The target is a DUF1569 domain-containing protein from a Flavobacteriaceae bacterium.

Target sequence: MTYSSEDILTYRSMELEFDLLIKCLYKLDVKSTANWGKMNSNQMLRHCNNFIEVSLGLKKIGLKTKIFGKVGGKLFLRYLTSINFEISRYPRNSPTLKEFKPKEIIIDFEEETMKLVKNIKQIKKIKTKFTYHQIYGKITTDLFKKLMYFHTSYHLNQFGLLNNKS

Starting minibinder: MIKLTKEELEAIIDFANALQGKGASPEKIKIAEKIMTEVFDDPEEQEEVKKNAQIMADHAKKLLAEQ

Modelled complex:
Amino acid sequence: MTYSSEDILTYRSMELEFDLLIKCLYKLDVKSTANWGKMNSNQMLRHCNNFIEVSLGLKKIGLKTKIFGKVGGKLFLRYLTSINFEISRYPRNSPTLKEFKPKEIIIDFEEETMKLVKNIKQIKKIKTKFTYHQIYGKITTDLFKKLMYFHTSYHLNQFGLLNNKS
Amino acid sequence: MIKLTKEELEAIIDFANALQGKGASPEKIKIAEKIMTEVFDDPEEQEEVKKNAQIMADHAKKLLAEQ
């Protein structure tokens, strides 16, 4: 299958965005505080890892979450598409699914940071046209990567680390 | 994942309204309440879901009006 020059440039842009995420993660400190919300840095890292690992199929989801995905999941993705995956247009203090919540009392900052870096690198490696998401079903890999970037960048922005480009 | 159709925008509005217990048949409201309590089991989270649903609905209505 042959890609156009625009497709190639778009592909490179997502690669660069994930690389920028990784660089920002190395700026995070265990003592960093969120500009809003209740999570500390360890909890935010665990939350992001939980989201990605569920998305990659590395963590199971419960029946309740499968039901949510069937009824509202694709509509939620359509909503995100309608705001162009822009962090500034997404509401603060949005509720999260149980599988993503950072439930653990003890979280090792360095280990969780490196785990998130590894998970982001796994996302970058996906080259298929379609990716299966446990919640959202079969979606294009472009949409999958936009969703992965959106979620982590949202929480890095919550901690004051990632500025949107102008 | 392109531009949203009128039908998709209307579906977003309908789903968001049902989550808030609005404007839908009793059956749809009952289904939405089951999702709400089984997926979001904290009353504070349930209220935040309703607030987010209103924001989603308002945005979809704005886009629909622009078509």
């Amino acid at each position: 299958m042959t890609y156009s020059s625009e497709d190639i440039l778009t592909y490179r842009s997502m690669e660069l965005e994930f690389d920028l995420l990784i660089k920002c993660l190395y700026k995070l400190d265990v003592k960093s505080t969120a500009n809003w919300g209740k999570m500390n840095s360890n909890q935010m890292l665990r939350h992001c890892n939980n989201f990605i690992e569920v998305s990659l199929g590395l963590k199971k989801i419960g029946l309740k979450t499968k039901i949510f995905g069937k009824v509202g999941g694709k509509l939620f993705l359509r909503y995100l598409t309608s705001i162009n995956f822009e962090i500034s247009r997404y509401p603060r203090n949005s509720p999260t699914l149980k599988e993503f919540k950072p439930k653990e009392i003890i979280i090792d900052f360095e280990e969780e940071t490196m785990k998130l870096v590894k998970n982001i690198k796994q996302i970058k490696k996906i080259k298929t046209k379609f990716t299966y998401h446990q919640i959202y079903g079969k979606i294009t890999t472009d949409l999958f990567k936009k969703l992965m970037y959106f979620h982590t960048s949202y929480h890095l922005n919550q901690f004051g680390l990632l500025n949107n480009k102008s | 994942m392109i531009k949203l159709t009128k039908e998709e925008l209307e579906a977003i509005i309908d789903f968001a309204n049902a989550l808030q217990g609005k404007g839908a048949s009793p059956e749809k409201i009952k289904i939405a309440e089951k999702i709400m309590t089984e997926v979001f089991d904290d009353p504070e989270e349930q209220e935040e879901v309703k607030k987010n649903a209103q924001i989603m609905a308002d945005h979809a209505k704005k886009l629909l009006a622009e078509q």

All structures and binding outcomes here were computed, not measured, and reflect how a structure prediction model rated each variant's interface.

The first change to the binder, E38H, was predicted to be neutral. In helix 2, histidine lay against target K64 as glutamate had, and added a backbone hydrogen bond to target K98. The starting design remained the reference, the best so far and the basis for the next change.

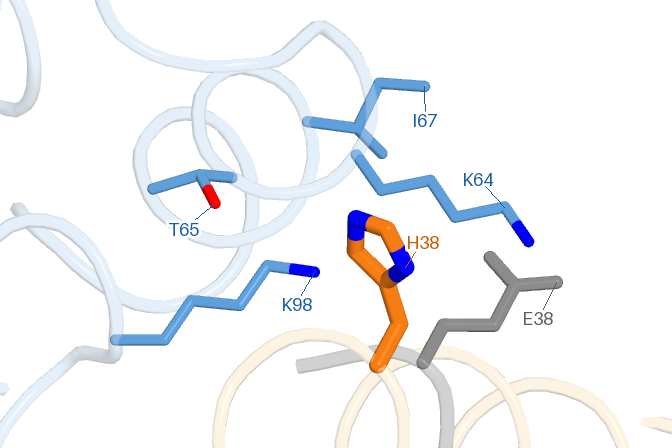
E38H, with the old side chain in gray, the new in orange, and target K64, T65, I67 and K98 in blue. Each close-up shows one of several predicted models, with close polar atoms joined by dashes; the discussion ignores those that don't recur across predictions.

I12A, in helix 1, gave a better predicted binder and became the reference. Isoleucine had rested on target L75 and R78, whereas alanine met target V71 in a shifted pose. Binder E8 lost its salt bridge to target R78, but binder I2 now reached target K74 and L77 and made a backbone hydrogen bond to R78. The smaller side chain probably let the binder settle differently.

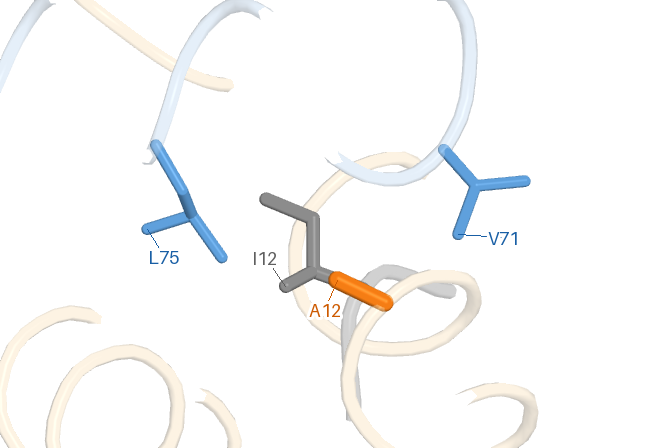
I12A near target V71 and L75, with the old binder overlaid on the new pose.

E8W/A11R came out far behind in the prediction. In helix 1, E8 had formed a salt bridge with target K74, and A11 had grazed target V71. The variant could not be placed reliably, so its contacts are unknown. Losing the charge pair may have mattered, but neither change was tested alone.

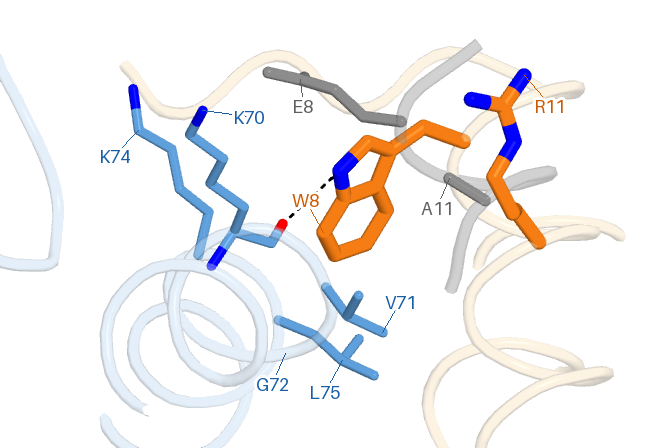
E8W/A11R beside target K70, V71, G72, K74 and L75.

A11N was predicted to be beneficial and was carried forward. Like alanine, asparagine only brushed target V71, so its own contacts do not explain the gain. Elsewhere, binder L4 regained target R78 and binder E44 paired with target K38.

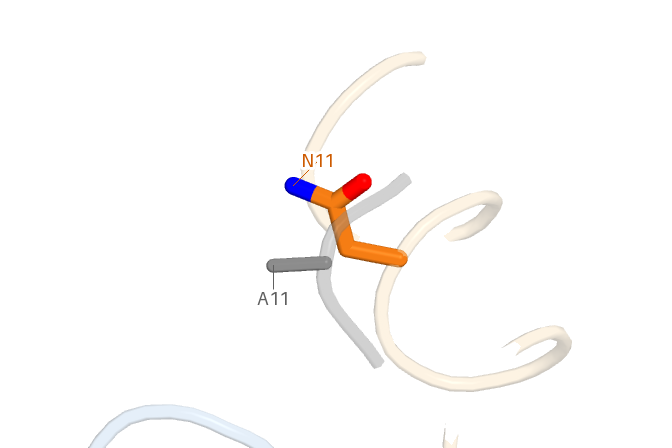
A11N, with no target residue near enough to show.

The next step, F40W, was inferior by the score. In the loop after helix 2, both rings touched target F68, P95, T96 and L97, but binder I35 lost target F68 and binder H59 lost target L75. The larger ring may have disturbed the fit without reaching anything new.

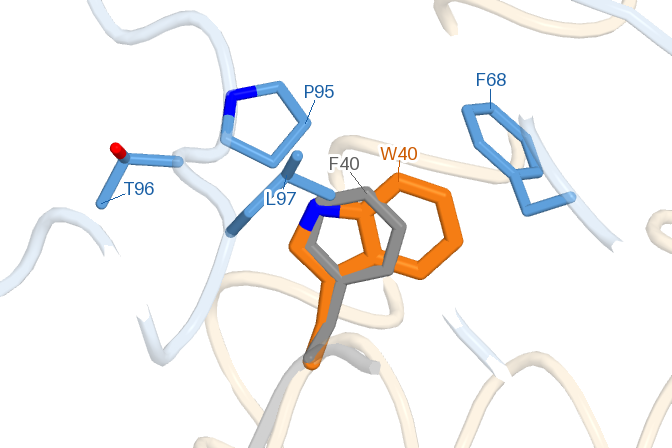
F40W among target F68, P95, T96 and L97.

I35R/F40L was expected to hurt badly. Leucine kept only target L97 of the phenylalanine's partners. In helix 2, isoleucine had leaned on target K64 and F68, while arginine hardly reached F68. Both changes thinned the nonpolar contact around that target ring, and either could be responsible.

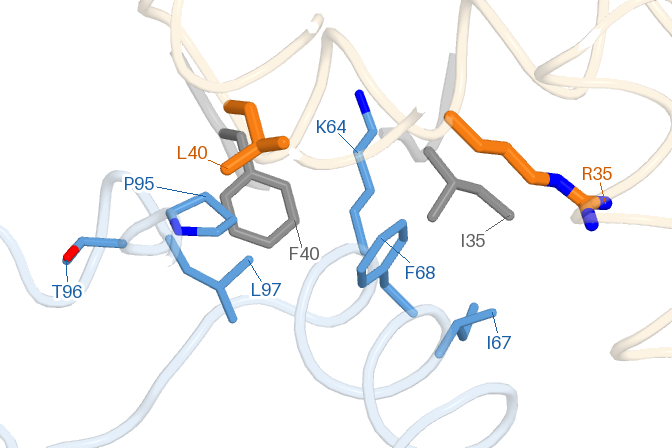
I35R/F40L with target K64, I67, F68, P95, T96 and L97.

T37S made little difference to the prediction and was not kept. Neither threonine nor the smaller serine had a lasting contact with the target from this helix 2 position.

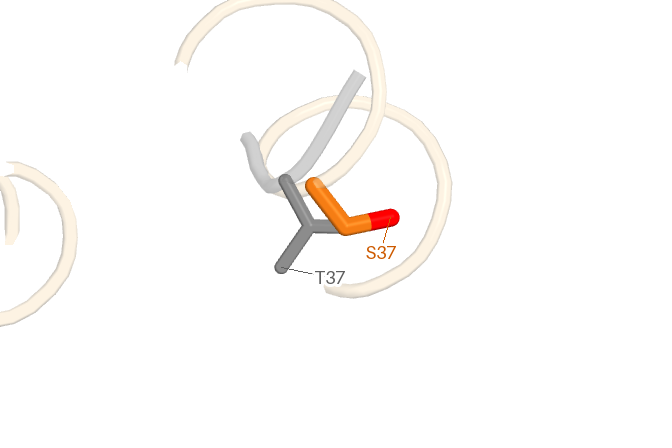
T37S, with no target residue within drawing distance.

K3E came out level with the reference, which stayed in place. Near the binder's N-terminus, a backbone hydrogen bond to target K74 gave way to a faint touch, while binder I2 gained contact with target R78. Tolerance of a charge reversal suggests that this side chain mattered little.

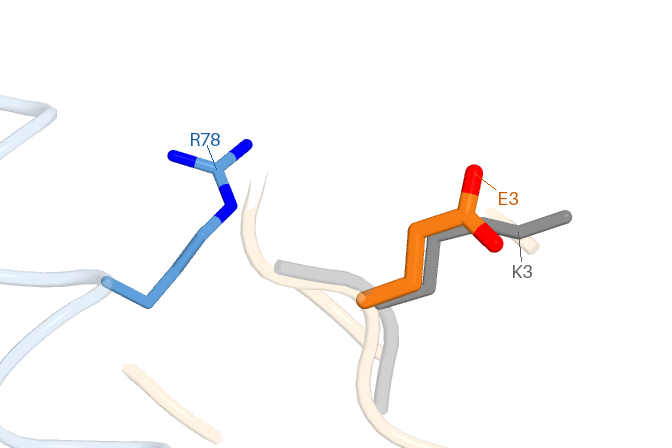
K3E alongside target R78.

A12I, which restored the original residue, produced a much poorer predicted binder. Alanine had sat lightly by target V71 and L75; isoleucine pressed on target R78, and the pose moved again. Binder I2 lost target K74 and L143, and binder K3 lost its backbone hydrogen bond. This supported the idea that a small residue at position 12 lets the N-terminus lie favorably.

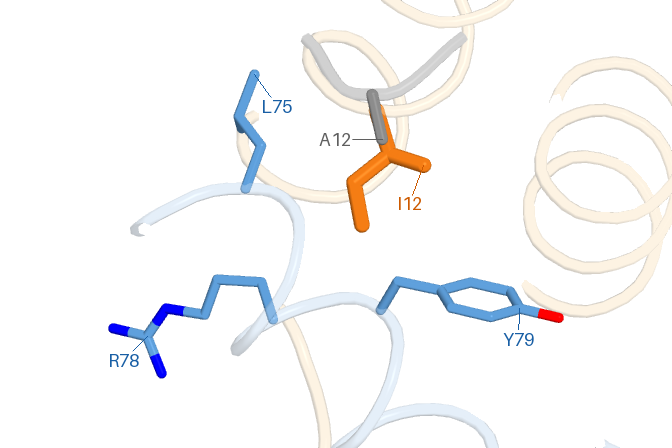
A12I near target L75, R78 and Y79, with the old binder superimposed on the new pose.

I2V was neutral by the score, so isoleucine stayed. Valine preserved the contacts with target K74 and L77 and the backbone hydrogen bond to target R78, but fell short of target L143. That last contact appeared dispensable.

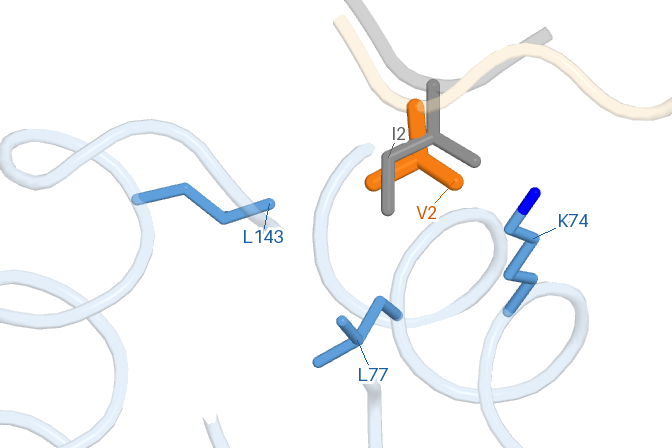
I2V with target K74, L77 and L143.

D42Y left predicted binding about the same and was set aside. In the loop before helix 3, tyrosine lay against target K101, which aspartate had only skimmed. The salt bridge from binder E44 to target K38 disappeared, perhaps offsetting the added contact.

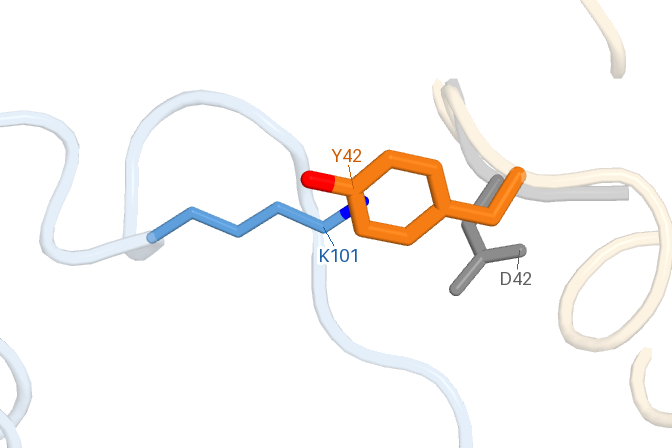
D42Y next to target K101.

N52F came out ahead in the prediction and became the reference. From helix 3, asparagine had scarcely reached target P95. Phenylalanine nestled against target F76, Y90, P91, S94 and P95, and the aromatic and proline rings there plausibly suited a large nonpolar partner. Salt bridges also formed from binder E38 and D42 to target K64 and K101, respectively.

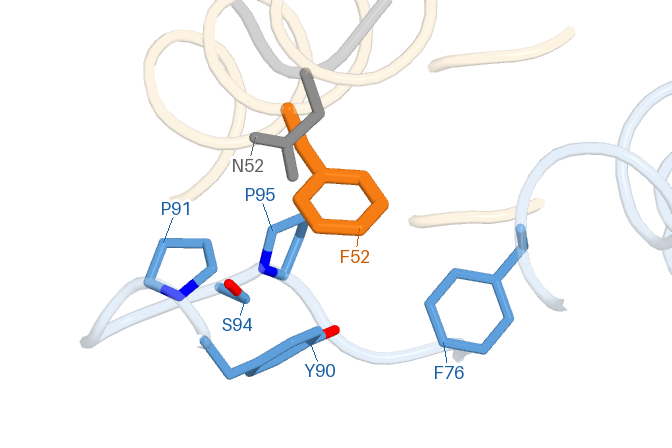
N52F among target F76, Y90, P91, S94 and P95.

E48L/A60M, both in helix 3, was predicted to be strongly deleterious. Leucine sat more firmly on target N93 and P95 than glutamate had, and methionine touched target L75 just as alanine did. Binder E45, however, lost target P95, and binder M1 and K3 lost contacts too. Added nonpolar bulk did not pay, though this step could not separate the two changes.

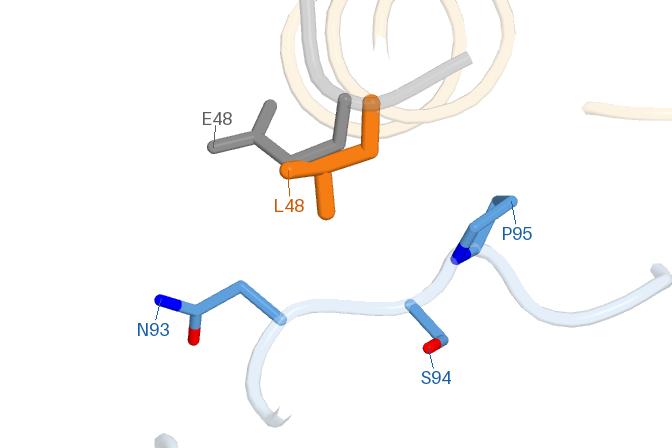
E48L beside target N93, S94 and P95.

A16N/Q46R was superior by the score, and both changes were kept. Neither position 16 in helix 1 nor position 46 in helix 3 touched the target consistently, before or after. Binder I2, E8 and M36 gained contacts with target R78, V71 and F68, respectively, while other contacts faded. The effect may have been indirect, and cannot be assigned to either change.

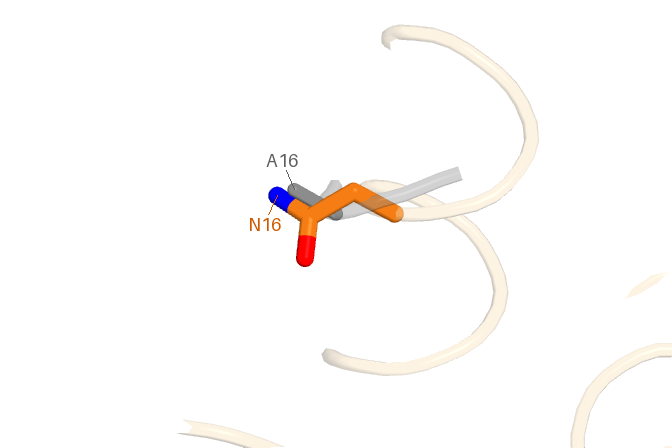
A16N, with no target residue close enough to appear.

D42E fell far behind the new reference in the prediction. By now the loop aspartate both rested against target K101 and formed a salt bridge with it, whereas glutamate made only glancing contact. The charge was the same, so the extra methylene probably spoiled the geometry. The earlier, neutral tyrosine had been tried in a design without this bridge to lose.

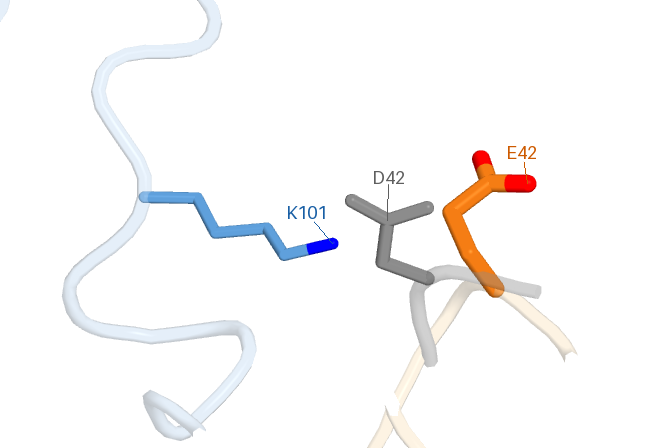
D42E alongside target K101.

With E48V, the design was a much poorer predicted binder. Valine settled on target P95, where glutamate had only grazed N93 and P95, but binder D42 lost its hold on target K101 and binder D41 paired with that lysine instead. As with E48L/A60M, a nonpolar residue here may have unsettled the nearby loop, or removed a charge useful near the target's lysines.

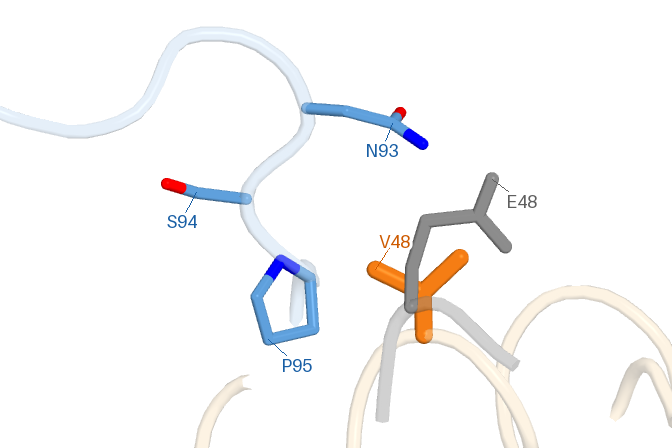
E48V near target N93, S94 and P95.

L63T was expected to hurt considerably. Late in helix 3, leucine had lain against target R78. Threonine hydrogen-bonded to that arginine instead, and binder I2 lost its backbone hydrogen bond to it. Arginine has a long hydrocarbon stem, and covering it may have been worth more than the new polar bond.

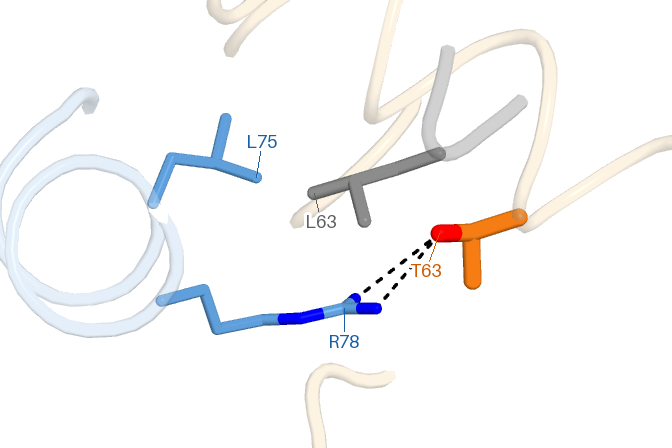
L63T with target L75 and R78.

The best design overall was the reference established by A16N/Q46R. It carried A11N/I12A/A16N/Q46R/N52F and was a far better predicted binder than the start, with a confidently modelled interface.

Final sequence: MIKLTKEELENAIDFNNALQGKGASPEKIKIAEKIMTEVFDDPEEREEVKKFAQIMADHAKKLLAEQ

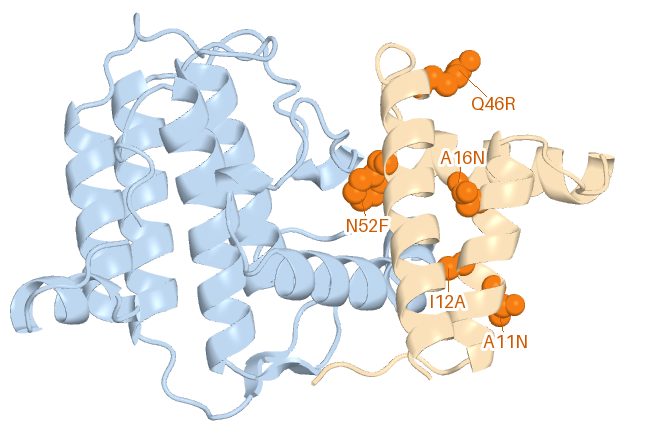
The whole final complex, with the target in pale blue, the binder in pale orange and the side chains that differ from the start as orange spheres.

Against this target, the predictions favor well-sized nonpolar side chains on its helical surface and the loop around its P95. Phenylalanine suited binder position 40, against target F68 and P95 to L97, and binder position 52, against target F76 and P95. Leucine suited binder position 63, against target R78. Binder I55, M56 and H59 covered target Y79, although they were never varied. A small residue at binder position 12 was preferred, apparently because it lets an aliphatic residue at position 2, either isoleucine or valine, reach target K74 and L77.

Around these contacts, the predictions favor acidic binder residues facing the target's lysines, most clearly aspartate at position 42 opposite target K101. The changes to avoid in the binder are isoleucine at 12, tryptophan at 40, glutamate at 42, threonine at 63 and a nonpolar replacement for E48. The pairs E8W/A11R and I35R/F40L were also strongly disfavored, though the share of each change remains unknown.